Target, an SCP2 domain-containing protein from Streptomyces: MAARTHDFRELRKLTEGRSAEEVEAAAVEACGGVDEVLDAVFTAYRDAFDPQRAGDAQGEFQFDVTTSAGTRQYTVAVGEGRCEARRGPGAPATAVTTVGLGNLLLMAAGEVTGFRLYGKKLLTTEGDLTAAIGFKDWFVFG

Starting binder, a 114-residue nanobody numbered sequentially along the chain: QVQLQESGGGLVQAGGSLRLSCAASGSIPDDLDMGWYRQAPGKQREFVAISNVEVTFLAGSVKGRFTISRDNAKNTVYLQMNSLEPEDTAVYYCNVYLGIVNYWGQGTQVTVSA

Folding the sequences together gives this model.
Amino acid sequence: MAARTHDFRELRKLTEGRSAEEVEAAAVEACGGVDEVLDAVFTAYRDAFDPQRAGDAQGEFQFDVTTSAGTRQYTVAVGEGRCEARRGPGAPATAVTTVGLGNLLLMAAGEVTGFRLYGKKLLTTEGDLTAAIGFKDWFVFG
Amino acid sequence: QVQLQESGGGLVQAGGSLRLSCAASGSIPDDLDMGWYRQAPGKQREFVAISNVEVTFLAGSVKGRFTISRDNAKNTVYLQMNSLEPEDTAVYYCNVYLGIVNYWGQGTQVTVSA
Repeated sequence: MAARTHDFRELRKLTEGRSAEEVEAAAVEACGGVDEVLDAVFTAYRDAFDPQRAGDAQGEFQFDVTTSAGTRQYTVAVGEGRCEARRGPGAPATAVTTVGLGNLLLMAAGEVTGFRLYGKKLLTTEGDLTAAIGFKDWFVFG
Repeated sequence: QVQLQESGGGLVQAGGSLRLSCAASGSIPDDLDMGWYRQAPGKQREFVAISNVEVTFLAGSVKGRFTISRDNAKNTVYLQMNSLEPEDTAVYYCNVYLGIVNYWGQGTQVTVSA
């Protein structure tokens, strides 16, 4: 629980006052590559999962993250009070969200909501959009 | 820092309508995600609708019967509920997201009788 707070504090230092492009560049430099950044982000999501908030929720939430080095797929799987994060597509995906790495980091840091990005067409979702909107409520980010 | 005040709940017969209001006050940013959730007795809280200045979205179970609108000058969101069914009986909660912080109202009871 305390470790989840520390994970997001470092992210906020990196995102503060920066554009999505600047955030991506800074994160890649700090972590050594887009894959290292993404592994860290999705590990932080997994670790922020709160089973009491999620209740009976279940699903496979696929993220197609566009980066300067190409698109990467990650899936956050939720069910039976558990959360797993893995590389690769959902099996099958409840929802597929497409978002840029910089905007994903801004969203994880709390600088912007996913719904705001959706309204600006900087984030798109296919599949069960109601489930995708509810997804954020299952995590404690800070 | 942010306070929410809901109103408009009550008792209505099936097929009737109600309009809920939620006013946000305090430190309010320019572009605010405001929404509605509901919780029936013994059930988990479920998403109903969300709005910001760009877009609105309603859950499939209420699409076509409910609409969400807002008055940006008053930082107020409205939920117009038409063709109400007994299954819509619940406490309706307004919420606001400011970054990662989620603010909730006290809730307003909606009861739909057969």

The site was mostly helical. In the starting model, the binder's CDR2 covered target Phe115 and its neighbours, CDR1 met Thr113 and Arg116, and CDR3 reached Gly110, Lys136, Asp137 and Phe141. All structures and binding outcomes here were computed, not measured. Each mutant was compared with the parent, the best design up to that point.

## D33E/S51Y

The model said D33E/S51Y weakened the interface. Glu33 kept the aspartate's hydrogen bond to target Thr113 and its packing on Thr113 and Phe115. Ser51 had grazed Phe115, whereas Tyr51 found no steady partner. Binder Phe47 and Glu54 gained packing, but Asn52 lost target Phe115 and Val55 lost Gly119. CDR2 may have shifted, though neither edit could be blamed individually.

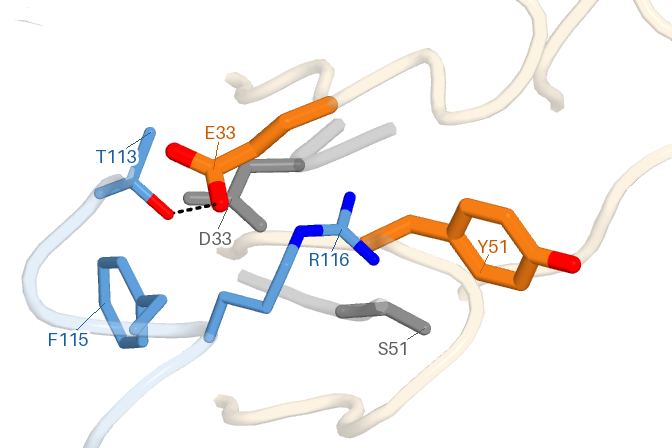
D33E/S51Y near Thr113, Phe115 and Arg116, with old side chains gray, new ones orange and target residues blue. The close-ups each come from a single predicted structure, whose polar contacts are dashed; the text follows the consensus of the predictions, so the two can differ.

## I50L

With I50L introduced, predicted affinity held steady. In CDR2, Leu50 packed on target Phe115 as isoleucine had and also reached Ile133. Either aliphatic shape apparently suited this hydrophobic patch, and the parent stayed.

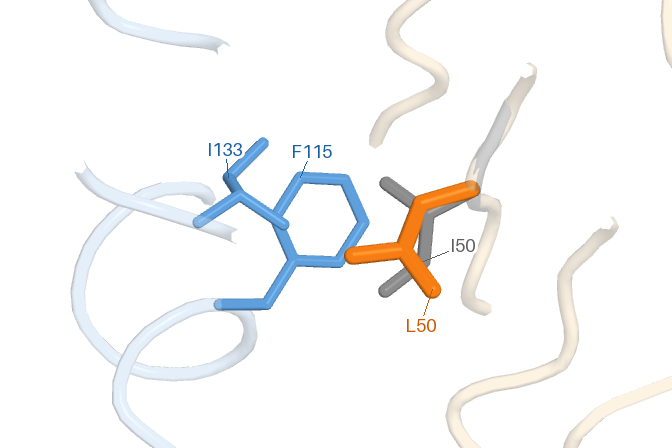
I50L with target Phe115 and Ile133.

## I100D

The prediction flagged I100D as a possible no-op for affinity. In CDR3, Asp100 still packed on target Phe141 but traded Gly110 packing for a salt bridge to Arg12. The cost of stripping water from a carboxylate may have cancelled the new attraction. The edit was not kept.

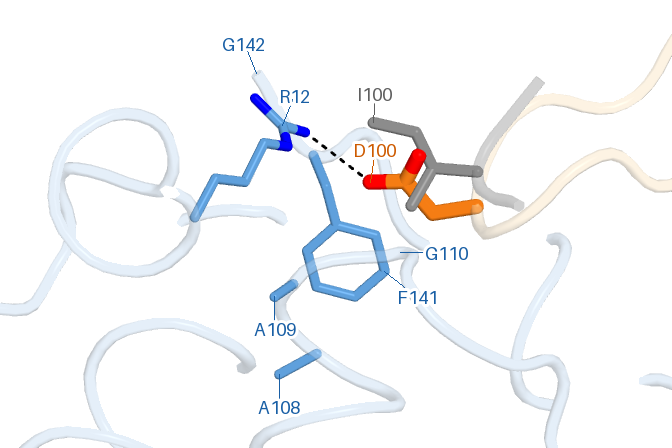
I100D with target Arg12, Gly110 and Phe141.

## Y97V

The model said Y97V left the interface about as strong as before. Tyr97 in CDR3 had packed on target Lys136 and hydrogen-bonded to Asp137, while the shorter valine packed on Thr113 instead. The tyrosine's contacts seemed replaceable, but the parent was retained.

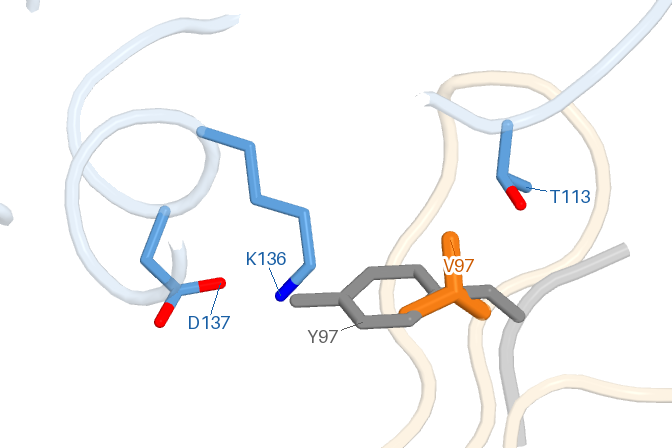
Y97V with target Thr113, Lys136 and Asp137.

## I50K/F57Y

With I50K/F57Y introduced, predicted affinity fell. Tyr57 in CDR2 kept the ring's packing on target Phe115, Leu129, Thr130 and Ile133 and added a hydrogen bond to Thr130. Lys50 still lay against Phe115 but brought a positive charge close to target Lys136, a plausible source of repulsion. The pair was dropped.

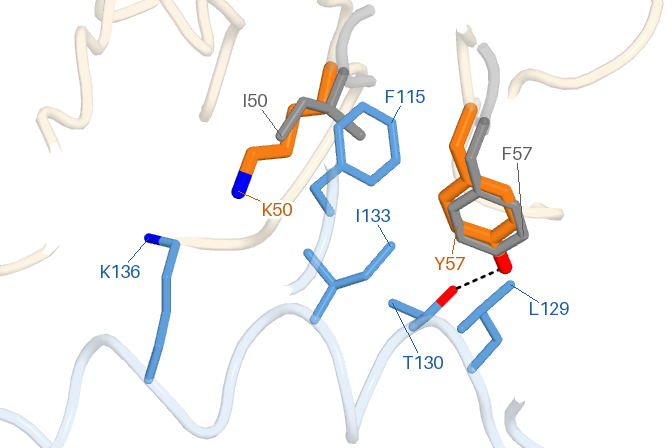
I50K/F57Y with target Phe115, Leu129, Thr130, Ile133 and Lys136.

## F57Y

The prediction flagged F57Y alone as a possible affinity gain. The ring held the same packing, and its new hydroxyl hydrogen-bonded to target Thr130, satisfying a polar group at the edge of a hydrophobic patch. This pointed to Lys50 as the liability in the previous mutant. F57Y entered the parent.

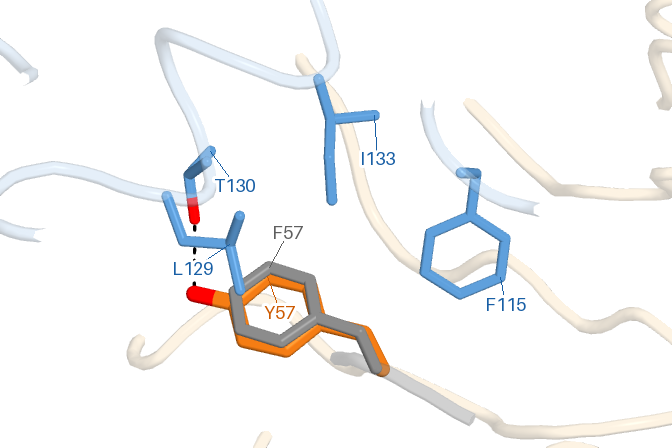
F57Y with target Phe115, Leu129, Thr130 and Ile133.

## G99L

The model said G99L strengthened the interface. Gly99 in CDR3 had only brushed target Gly110 and Thr113, and Leu99 was similarly marginal against Arg12 and Gly110. The contacts did not explain the gain, although replacing glycine may have steadied the loop. The edit was carried forward.

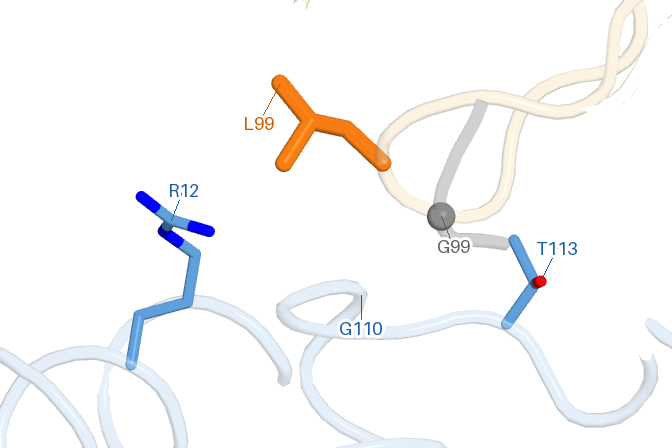
G99L with target Arg12, Gly110 and Thr113.

## E54D

With E54D introduced, predicted affinity rose. Asp54 in CDR2 kept the salt bridge to target Lys120 and the packing on Gly119, giving up only the packing on Lys120. A shorter acid may have formed the same ion pair with less flexibility to lose. This mutant became the parent.

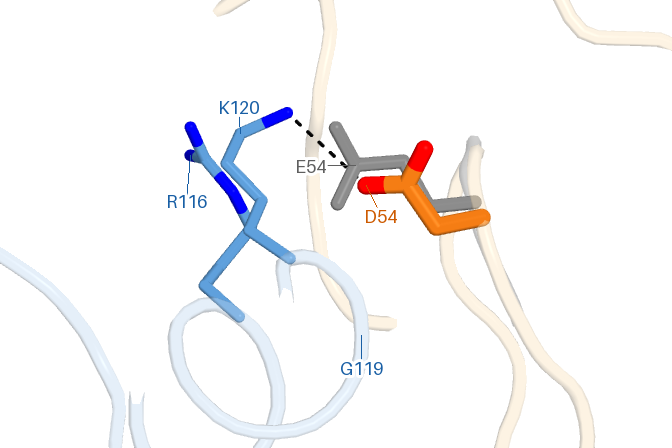
E54D with target Arg116, Gly119 and Lys120.

## N52T/D54E

The prediction flagged N52T/D54E as a possible large affinity loss. In the parent, Asn52 packed on target Phe115 and hydrogen-bonded to its backbone, while Asp54 paired with Lys120. The mutant could not be placed reliably on the target, so no new contacts could be read. Earlier parents had accommodated Glu54, which cast suspicion on Thr52, but that edit was never tested alone. Both were discarded.

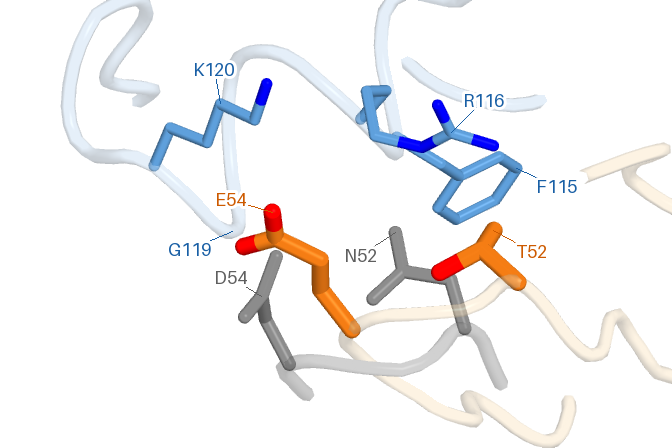
N52T/D54E with target Phe115, Arg116, Gly119 and Lys120.

## T56S/I100N

The model said T56S/I100N strengthened the interface. Position 56 in CDR2 only skimmed target Phe115 as either residue. Asn100 kept the Phe141 packing and added a hydrogen bond to the backbone of target Ala108. Unlike the aspartate tried earlier, an amide can donate to a backbone carbonyl. That offered a plausible explanation, though the edits were not separated. Both joined the parent.

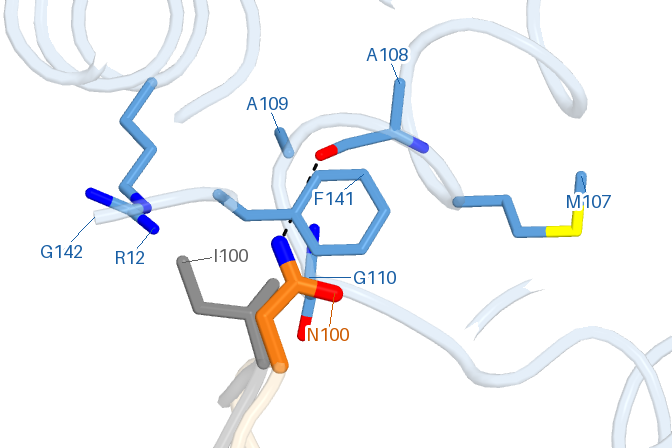
The I100N edit of T56S/I100N with target Arg12, Ala108, Gly110 and Phe141.

## V55Q

With V55Q introduced, predicted affinity fell. Gln55 in CDR2 packed on target Phe115, Tyr118 and Gly119, as valine had, and hydrogen-bonded to the Phe115 backbone. Binder Tyr37 also gained a bond to target Asp137. However, binder Asn52 lost its own bond to the Phe115 backbone, and Asp54 lost its Gly119 packing. The longer side chain seemed to displace its neighbours, and valine stayed.

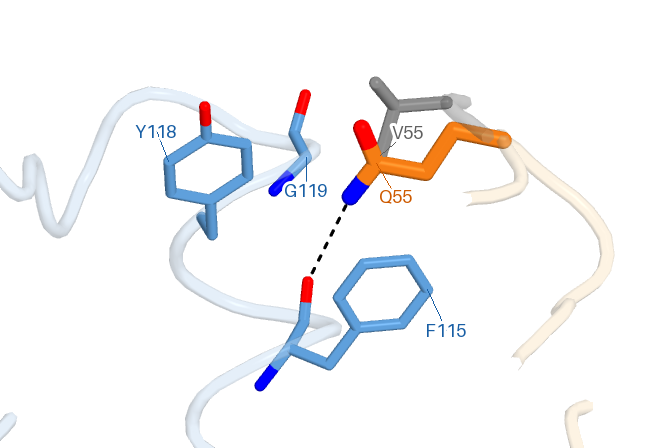
V55Q with target Phe115, Tyr118 and Gly119.

## D31G

The prediction flagged D31G as a possible no-op. Asp31 in CDR1 had engaged target Arg116 through packing, a salt bridge and a backbone hydrogen bond, whereas glycine made only glancing contact. These interactions apparently added little net benefit, perhaps because water competed for them. The parent was unchanged.

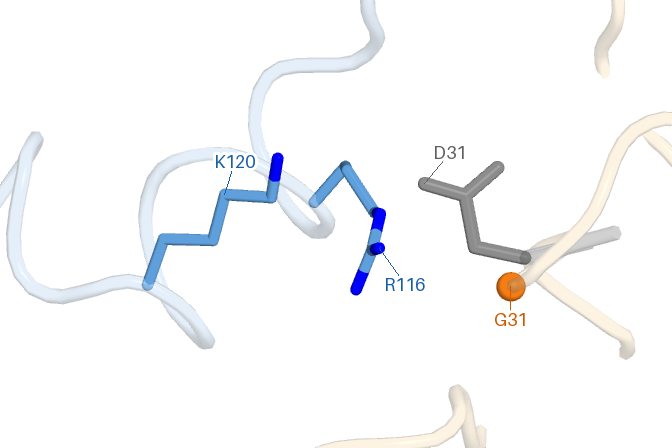
D31G with target Arg116 and Lys120.

## V55W

The model said V55W greatly weakened the interface. Like glutamine, tryptophan kept valine's packing partners and bonded to the target's Phe115 backbone, and binder Tyr37 again bonded to Asp137. Binder Asn52 again lost its backbone bond, and framework Phe47 came away from target Thr130. Both substitutions suggested that extra bulk here unsettled the surrounding contacts. The edit was rejected.

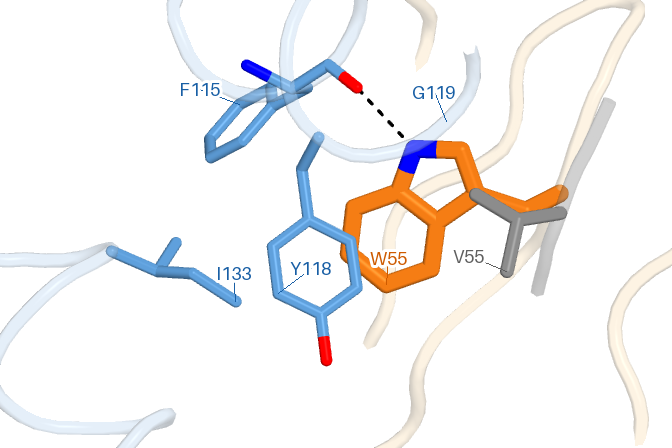
V55W with target Phe115, Tyr118, Gly119 and Ile133.

## D31T

With D31T introduced, predicted affinity held steady. Thr31 packed on target Arg116 without the salt bridge or backbone hydrogen bond. As with glycine, the charge appeared dispensable, though Asp31 remained in the parent.

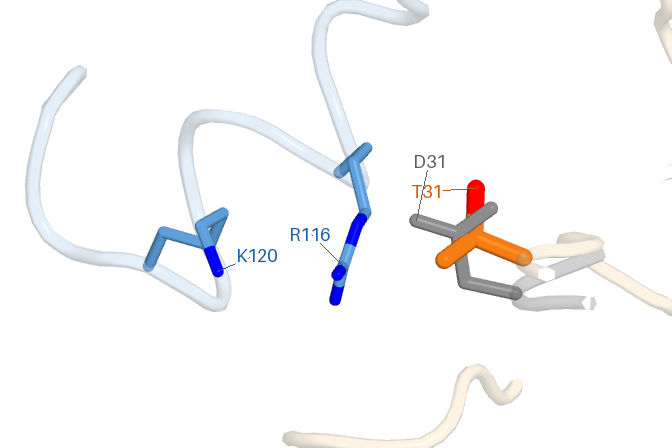
D31T with target Arg116 and Lys120.

## L32F

The prediction flagged L32F as a possible no-op. Both side chains at this CDR1 position stayed at the fringe of target Arg116, so the ring probably had little surface to bury. Binder Ile50 picked up packing on target Ile133 without evident benefit, and the edit was not adopted.

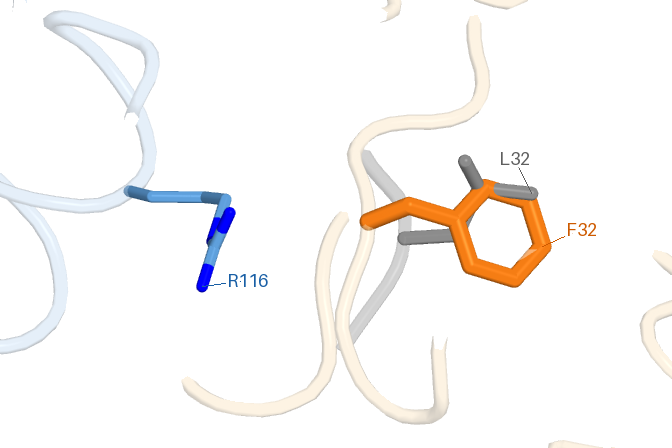
L32F with target Arg116.

## Y97F

The model said Y97F left the interface intact. In this parent, Tyr97 packed on target Lys136 but no longer bonded to Asp137, so its hydroxyl probably had little to contribute. Phe97 kept Lys136 and added Phe141, and binder Asn100 gained packing on Gly110. The extra contacts brought no clear advantage, and the parent stood.

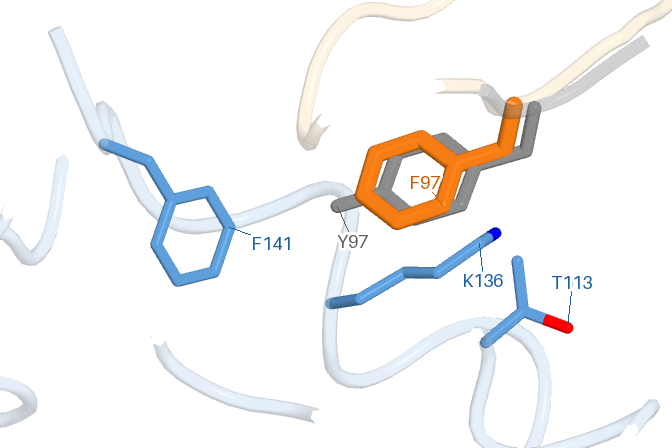
Y97F with target Thr113, Lys136 and Phe141.

## The final design

The best design carried E54D/T56S/F57Y/G99L/I100N. It was predicted to bind far better than the start, with a confidently modelled interface.

Final sequence: QVQLQESGGGLVQAGGSLRLSCAASGSIPDDLDMGWYRQAPGKQREFVAISNVDVSYLAGSVKGRFTISRDNAKNTVYLQMNSLEPEDTAVYYCNVYLLNVNYWGQGTQVTVSA

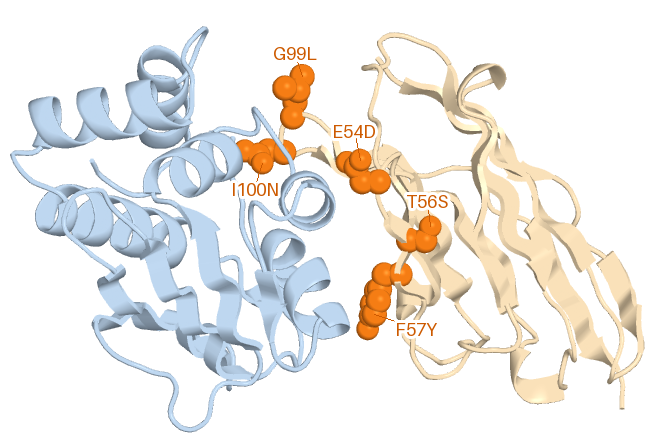
The final complex, with the target pale blue, the binder pale orange and side chains that differ from the start as orange spheres.

## What the target wanted

The predictions favored a close-fitting CDR2 around target Phe115. On the binder, that meant isoleucine or leucine at 50, a compact valine at 55, and tyrosine at 57 to cover Leu129 and Ile133 while bonding to Thr130. Asn52 bonded to the Phe115 backbone and to Arg116, and was best left alone. Position 54 favored the shorter acid, which in the final model paired with both Arg116 and Lys120.

Around this core, binder Asp33 held target Thr113, Phe47 packed on Thr130 and Ile133, and Asn102 bonded to Asp137. CDR3 did best with Leu99 and with Asn100 against Ala108 and Phe141, although Asn100 was tested only alongside Ser56. Positions 31, 32 and 97 tolerated every substitution tried.

The predictions argued against a positive charge at binder position 50, near target Lys136, and against larger residues at 55. The D33E/S51Y and N52T/D54E combinations were also best avoided. An added hydrogen bond was a poor trade when it came with the loss of neighbouring contacts at the core.